Side-chain replacements in a minibinder against a MoaD/ThiS family protein

The site on this MoaD/ThiS family protein from Tissierellia posed a mixed chemical problem. Leucines, a valine and exposed aromatic rings lay among several arginines, so a binder had to cover nonpolar surface while accommodating positive charge. The starting design, a 64-residue helical minibinder, met the site mainly with its first two helices. All structures and binding effects described here were computed, and none was measured.

Target sequence: MIKTKVRFASYLQEITGAWEEAWQISDGSNIYELIDKLIACYGKKLEDAIYGEDGEQRPGLRILLNGRDIRFLDDEKLVLSNGDIVLILPVLAGG

Starting binder sequence: PLTEKAKQAIYFVRAFYKLLVNGEIEENPKEAMLAFIEDEKQYYKNEPEAIKVLEEFEKEVKAQ

Each step made one or more replacements in the running best, initially the starting design, and was compared with it.

Step 1. Changing binder glutamate 4 to proline left predicted binding about the same. Neither residue made lasting contact with the target from this position early in helix 1. Proline is often tolerated in a helix's first turn, which may explain the neutral result. Glu4 stayed.

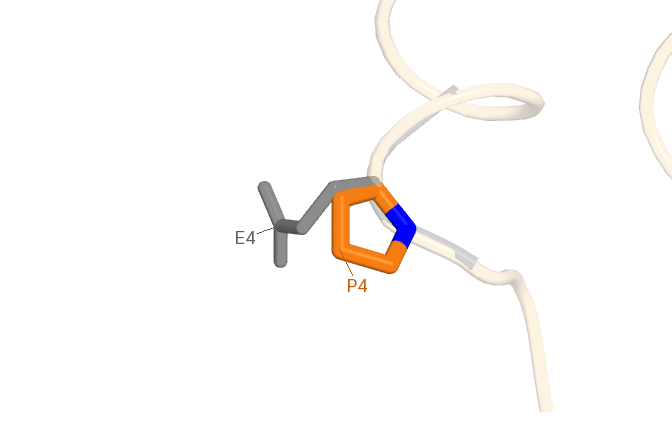
The close-up shows binder glutamate 4 to proline, with the old side chain gray and the new one orange; target residues, blue in other close-ups, are too distant to appear. Dashes in these pictures mark polar contacts in a single prediction; the text counts only contacts that most of the models share.

Step 2. With phenylalanine 12 to methionine, in helix 1, the binder was predicted to bind more weakly. Phe12 had rested against target Gly60, Leu61, Arg62 and Val91. Methionine kept Arg62 and Val91 and reached Leu89 but left Gly60 and Leu61, while binder Glu40 stopped lying against Arg62. A broad, rigid ring probably covered this patch better than a flexible chain, and Phe12 was retained.

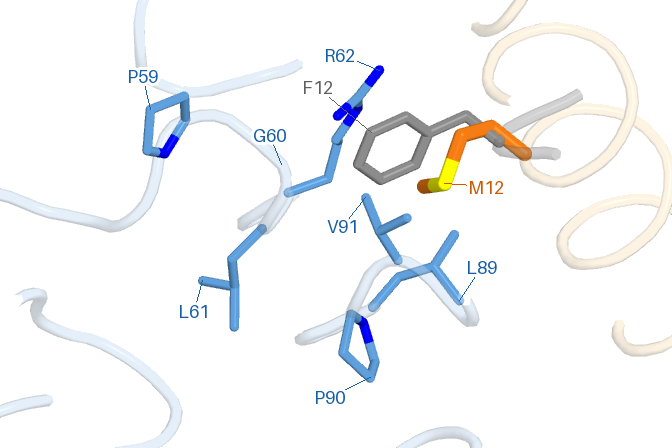
Binder phenylalanine 12 to methionine is shown beside target Gly60, Leu61, Arg62, Leu89 and Val91.

Step 3. Lysine 7 to arginine, glycine 23 to lysine and glutamine 42 to arginine were together expected to enhance affinity. Position 7 stayed clear of the target. Lys23, at the end of helix 1, gained contact with target Trp19, whose ring can accommodate a lysine's methylene chain. Binder Glu24 left Trp19, and binder Ile25 met target Arg7. In helix 2, Arg42 kept the glutamine's contact with target Phe72, despite approaching the like charge of target Arg68. The Trp19 contact was a plausible but unisolated source of the gain. All three replacements entered the running best.

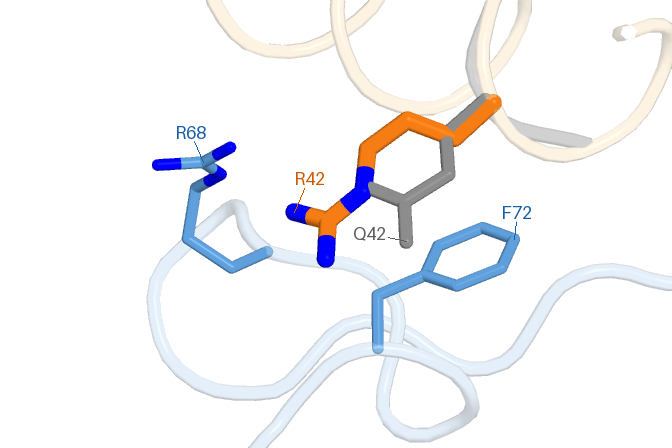
Binder glutamine 42 to arginine is shown with target Arg68 and Phe72.

Step 4. A variant combining glutamine 8 to leucine, lysine 23 to alanine and tyrosine 44 to lysine was predicted to bind far more weakly. Binder Gln8 had grazed target Pro59 and Arg62, Lys23 had lain against Trp19, and Tyr44 had hydrogen-bonded to Arg62. The variant could not be placed reliably, so its contacts were unknown. Shortening residue 23 and putting a positive charge near Arg62 were both possible liabilities. It was discarded.

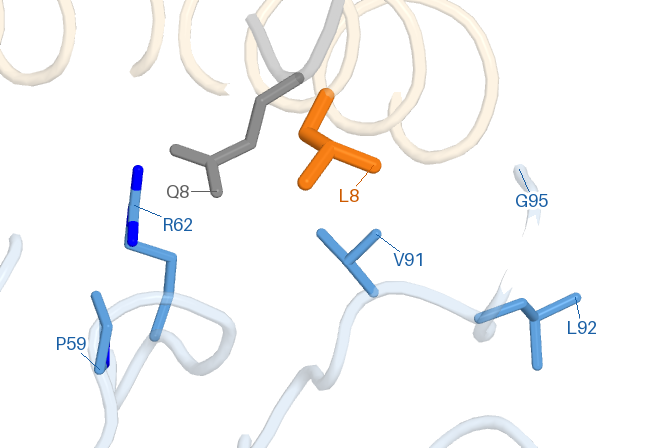
Binder glutamine 8 to leucine is overlaid on the earlier design's pose, near target Pro59, Arg62 and Val91.

Step 5. Predicted affinity fell sharply with phenylalanine 12 to leucine, leucine 19 to tyrosine and tyrosine 44 to arginine. Leu12 touched target Arg62 and Leu89, giving up Gly60, Leu61 and Val91. Binder Tyr19 kept target Leu87 but exchanged Ala9 and Trp19 for Arg7. Arg44 brought like charge to target Arg62 in place of a hydrogen bond, and the salt bridge from binder Glu38 to target Arg68 disappeared. Poorer nonpolar fit and repulsion could both have contributed, and none of the replacements was kept.

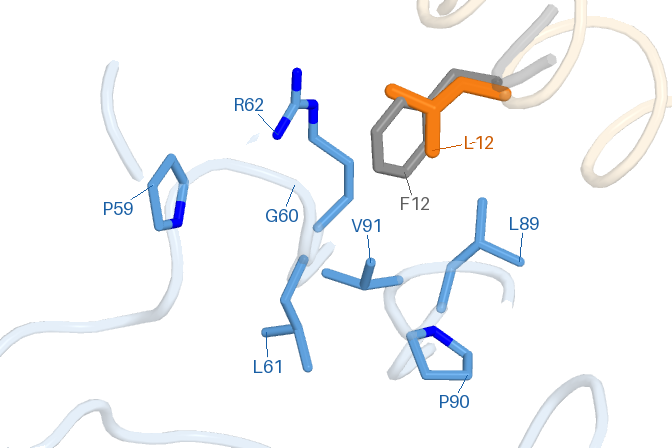
Binder phenylalanine 12 to leucine is shown among target Gly60, Leu61, Arg62, Leu89 and Val91.

Step 6. Leucine 19 to phenylalanine, paired with phenylalanine 36 to tyrosine, was expected to reduce affinity greatly. Binder Leu19 had fitted against target Ala9, Trp19 and Leu87, and Phe36, in helix 2, against Leu64 and Leu89. No dependable binding arrangement emerged for the variant. The larger ring at 19 may have crowded its site, or the hydroxyl at 36 may have lacked a partner among the leucines. The running best stood.

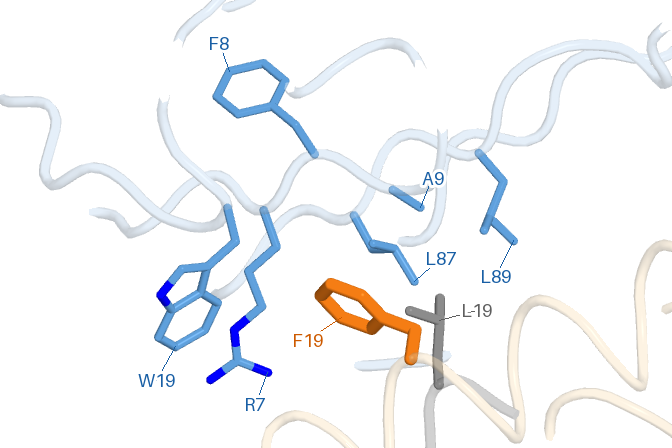
Binder leucine 19 to phenylalanine is shown near target Ala9, Trp19 and Leu87.

Step 7. After phenylalanine 16 to tyrosine and asparagine 22 to aspartate, the binder was predicted to bind more tightly. Tyr16, in helix 1, covered target Leu64, Leu87 and Leu89 just as phenylalanine had, and residue 22 had no persistent target partner in either form. These contacts did not explain the gain or assign it to either replacement. Both were carried forward.

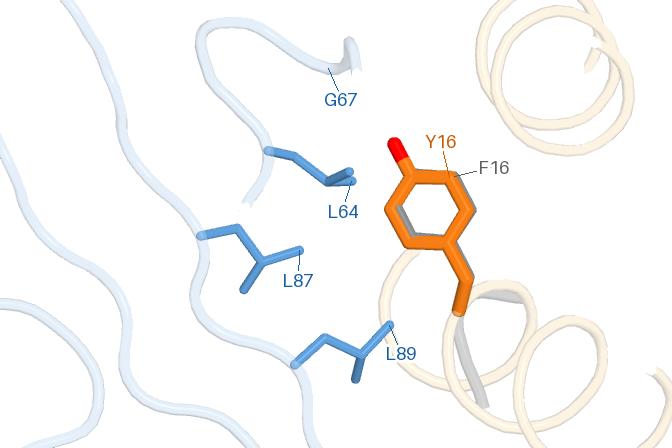
Binder phenylalanine 16 to tyrosine is shown with target Leu64, Gly67, Leu87 and Leu89.

Step 8. Leucine 19 to isoleucine with arginine 42 to histidine gave much weaker predicted binding. His42 still met target Phe72, and Ile19 held target Trp19 but lost Leu87. Binder Tyr16 also parted from target Leu89, Ile25 from Trp19, and Ala35 from Arg68. Isoleucine branches closer to the backbone than leucine and may have seated the helix differently, although histidine's share was unknown. The pair was dropped.

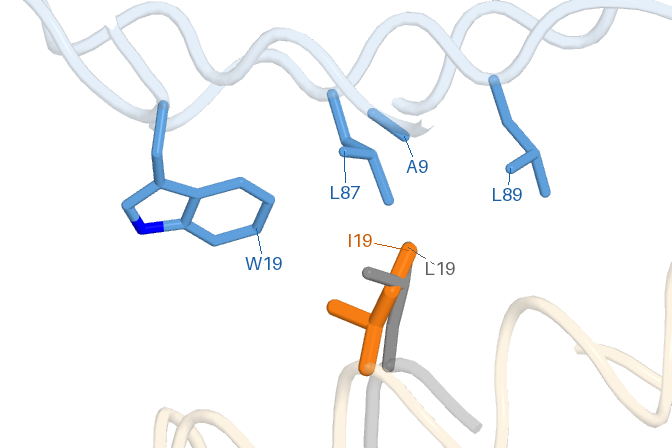
Binder leucine 19 to isoleucine is shown beside target Ala9, Trp19, Leu87 and Leu89.

Step 9. On its own, tyrosine 11 to alanine was expected to enhance affinity. Both side chains touched target Val91 from helix 1, so a methyl group sufficed for that contact. The contacts offered no clear reason for the gain, though alanine favors helices and the ring may have been unnecessary bulk. Ala11 joined the running best.

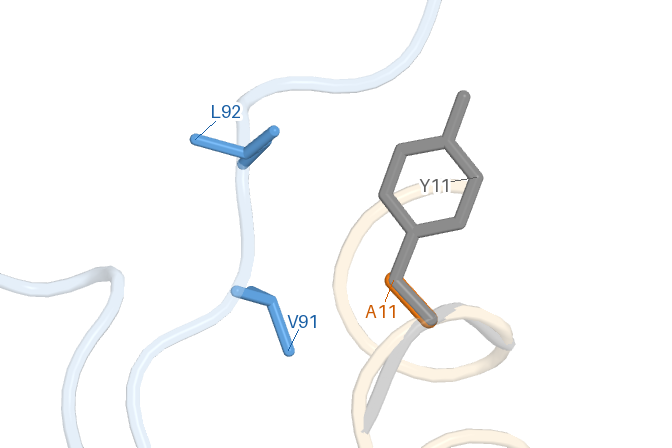
Binder tyrosine 11 to alanine is shown next to target Val91 and Leu92.

Step 10. The binder carrying leucine 19 to isoleucine, glutamate 38 to aspartate and tyrosine 44 to methionine was predicted to bind far more weakly. This time Ile19 kept both target Trp19 and Leu87. In helix 2, the shorter Asp38 lost the salt bridge to target Arg68, while Met44 only brushed Arg62 and could not supply tyrosine's hydroxyl. Binder Glu40 also lay less closely against Arg62. Weaker engagement of these arginines was a plausible cause, and the variant was set aside.

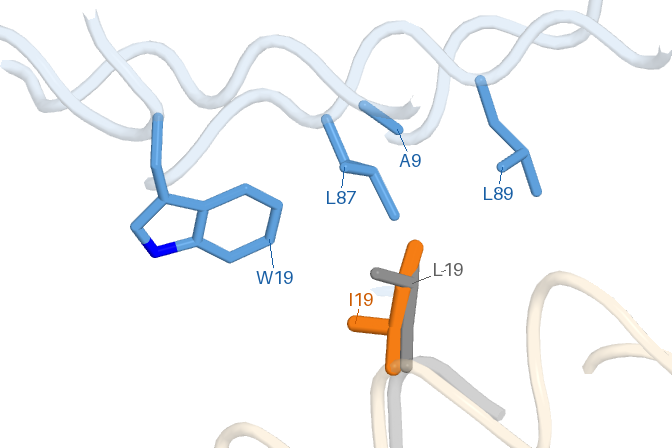
Binder leucine 19 to isoleucine is drawn with target Trp19 and Leu87, along with Ala9 and Leu89.

Step 11. Alanine 35 to serine plus phenylalanine 36 to glycine brought a large drop in expected affinity. Ala35 had touched target Arg68, and Phe36 had covered Leu64 and Leu89; neither new residue maintained a target contact. Helix 1 contacts rearranged too, with binder Phe12 leaving target Gly60 and Leu61 for Leu64. Glycine probably left a void and made helix 2 less stable, though serine may have added to the loss. Neither was adopted.

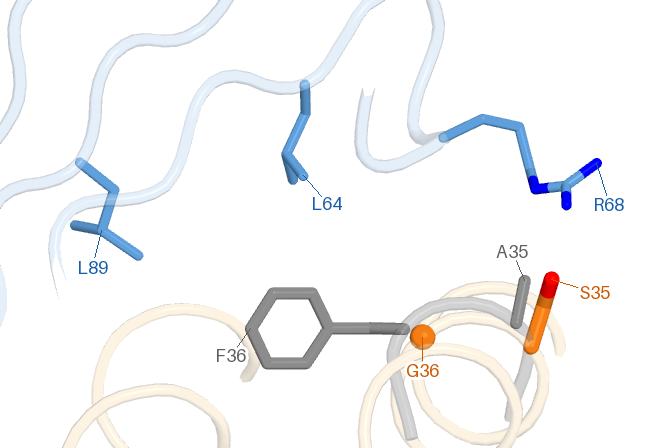
Binder phenylalanine 36 to glycine and alanine 35 to serine are shown with target Leu64, Arg68 and Leu89.

Step 12. Alanine 15 to valine and tyrosine 44 to glutamine were jointly predicted to reduce affinity. In helix 1, valine made fuller contact with target Leu89 and Val91, which alanine had only skimmed. Gln44, however, lost the hydrogen bond to target Arg62, and binder Glu40 no longer rested against that arginine. The added nonpolar contact may have been outweighed, or may itself have been crowding. The running best was unchanged.

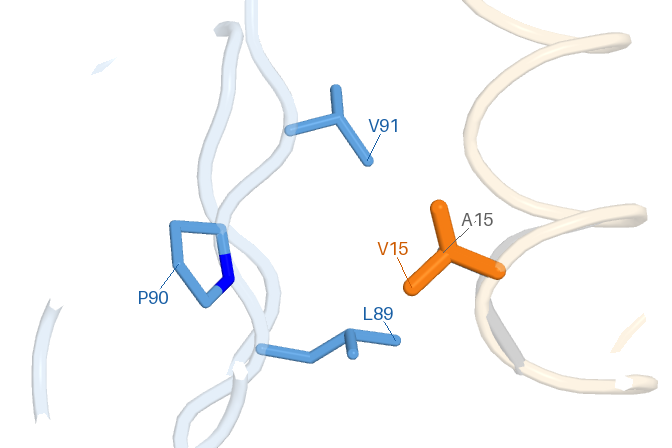
Binder alanine 15 to valine is shown beside target Leu89, Pro90 and Val91.

Step 13. Much weaker binding was predicted for alanine 11 to tyrosine, phenylalanine 12 to glutamate and lysine 23 to methionine. Glu12 formed a salt bridge with target Arg62 and kept Val91 but abandoned Gly60 and Leu61. Tyr11 met target Leu92 and Ala93 instead of Val91, while Met23 stayed on Trp19. Binder Tyr16 lost target Leu87, and Phe36 lost Leu64. The new ion pair apparently could not offset the lost nonpolar coverage, and the set also undid step 9. It was not kept.

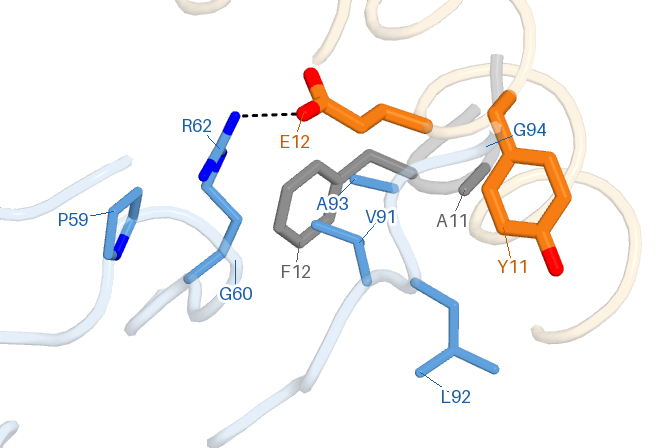
Binder phenylalanine 12 to glutamate and alanine 11 to tyrosine are shown near target Gly60, Arg62, Val91, Leu92 and Ala93.

Step 14. Phenylalanine 12 to methionine, tyrosine 16 to phenylalanine and tyrosine 43 to arginine yielded a binder predicted to bind more weakly. Met12 lost target Leu61, whereas Phe16 touched the same leucines as before. In helix 2, Arg43 preserved tyrosine's contacts with target Arg62, Arg71 and Phe72 and added a salt bridge to Asp69, but set its charge near both arginines. Because Met12 alone had been unfavorable in step 2, the cost of Arg43 remained uncertain. All three were discarded.

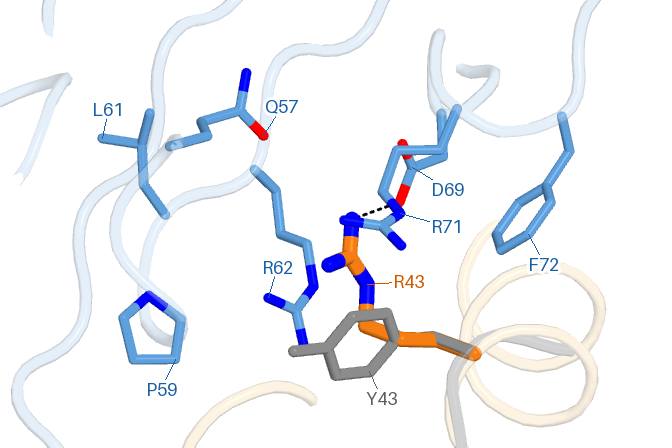
Binder tyrosine 43 to arginine is shown among target Arg62, Asp69, Arg71 and Phe72.

Step 15. Lysine 52 to alanine made no appreciable difference to expected affinity. This helix 3 position had no sustained contact with the target before or after, consistent with the neutral result. Lys52 remained.

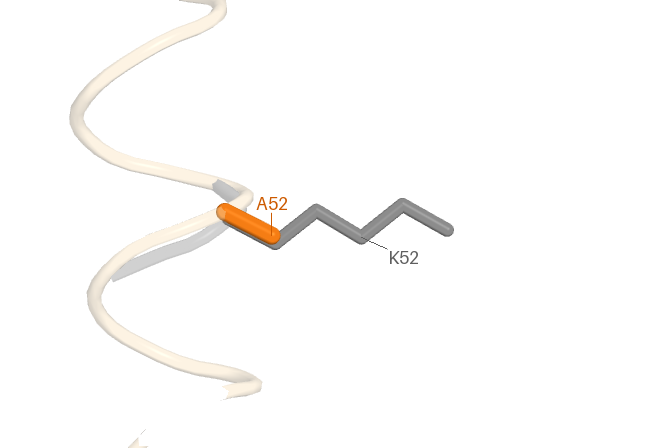
Binder lysine 52 to alanine is shown with no target residue near enough to be drawn.

Step 16. With lysine 23 to tyrosine alone, the binder was predicted to bind far more weakly. Both side chains lay against target Trp19, so the contacts did not account for the loss. Lysine's flexibility or charge may have mattered, since an amino group can interact favorably with an aromatic face. Lys23 was retained.

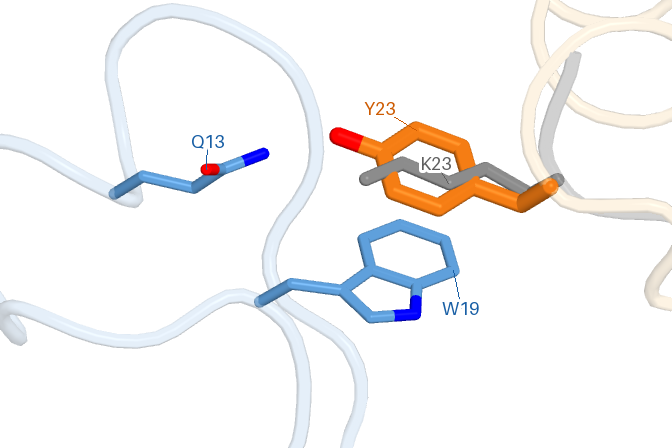
Binder lysine 23 to tyrosine is shown with target Gln13 and Trp19.

Step 17. Glutamine 8 to asparagine, lysine 23 to arginine and phenylalanine 36 to tryptophan were expected to reduce affinity substantially, and the binder sat differently on the target. The shorter Asn8 lost the hydrogen bond that Gln8 now made to the backbone of target Pro59. Arg23 left target Trp19 and approached the like charge of Lys5, while Trp36 kept Leu89 but lost Leu64. Any of these losses could have been a cause or a consequence of the shift. The variant was rejected.

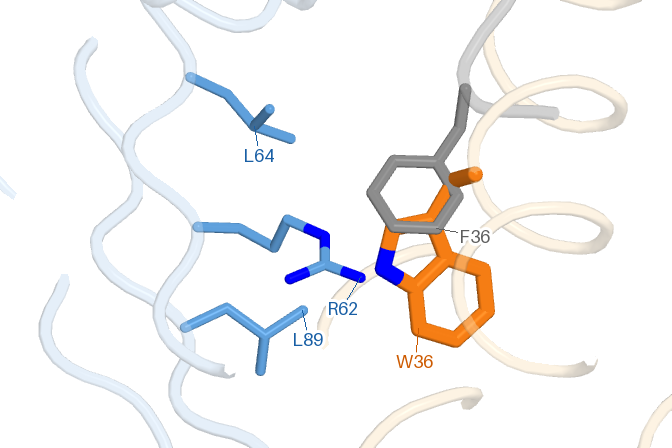
Binder phenylalanine 36 to tryptophan is shown with target Arg62, Leu64 and Leu89.

The best design overall was the one reached in step 9, carrying Arg7, Ala11, Tyr16, Asp22, Lys23 and Arg42. It was predicted to bind far more tightly than the starting design, with a confidently modelled interface.

Final binder sequence: PLTEKARQAIAFVRAYYKLLVDKEIEENPKEAMLAFIEDEKRYYKNEPEAIKVLEEFEKEVKAQ

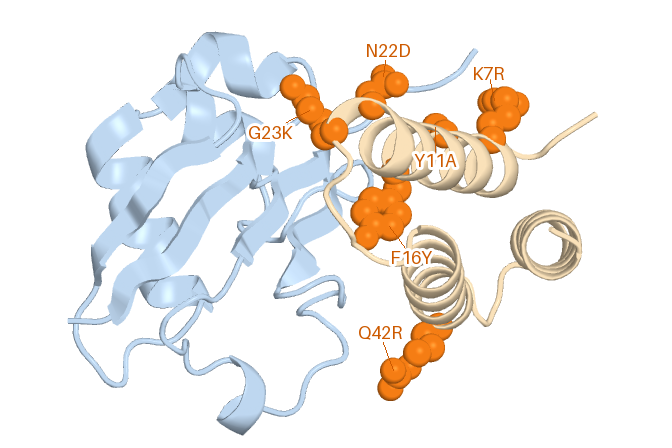
The whole final complex is shown with the target pale blue, the binder pale orange and the side chains that differ from the start as orange spheres.

The predictions favored a closely fitted nonpolar center. On the binder, this meant phenylalanine at 12 over target Gly60, Leu61, Arg62 and Val91, aromatic rings at 16 and 36 over the target's leucines, and leucine at 19 against target Trp19 and Leu87. The best design had tyrosine at 16 and phenylalanine at 36. At the edges, alanine was preferred to tyrosine at 11, and lysine to tyrosine at 23, while Gln8 reached the target's backbone.

Around the target's arginines, the favored design used acids and tyrosines from helix 2. Binder Glu38 and Asp39 paired with target Arg68, and Glu40 with Arg62. Binder Tyr44 hydrogen-bonded to Arg62, and Tyr43 lay against Arg62, Arg71 and Phe72. Positive charge was tolerated at 42, but variants with it at 43 or 44 fared worse.

The predictions argued most directly against methionine at 12 and tyrosine at 11 or 23, each compared in isolation. Grouped replacements further suggested avoiding other departures from Phe12, reshaping Leu19 or Phe36, shortening Glu38 and giving up Tyr44, even when a new contact or salt bridge appeared in return.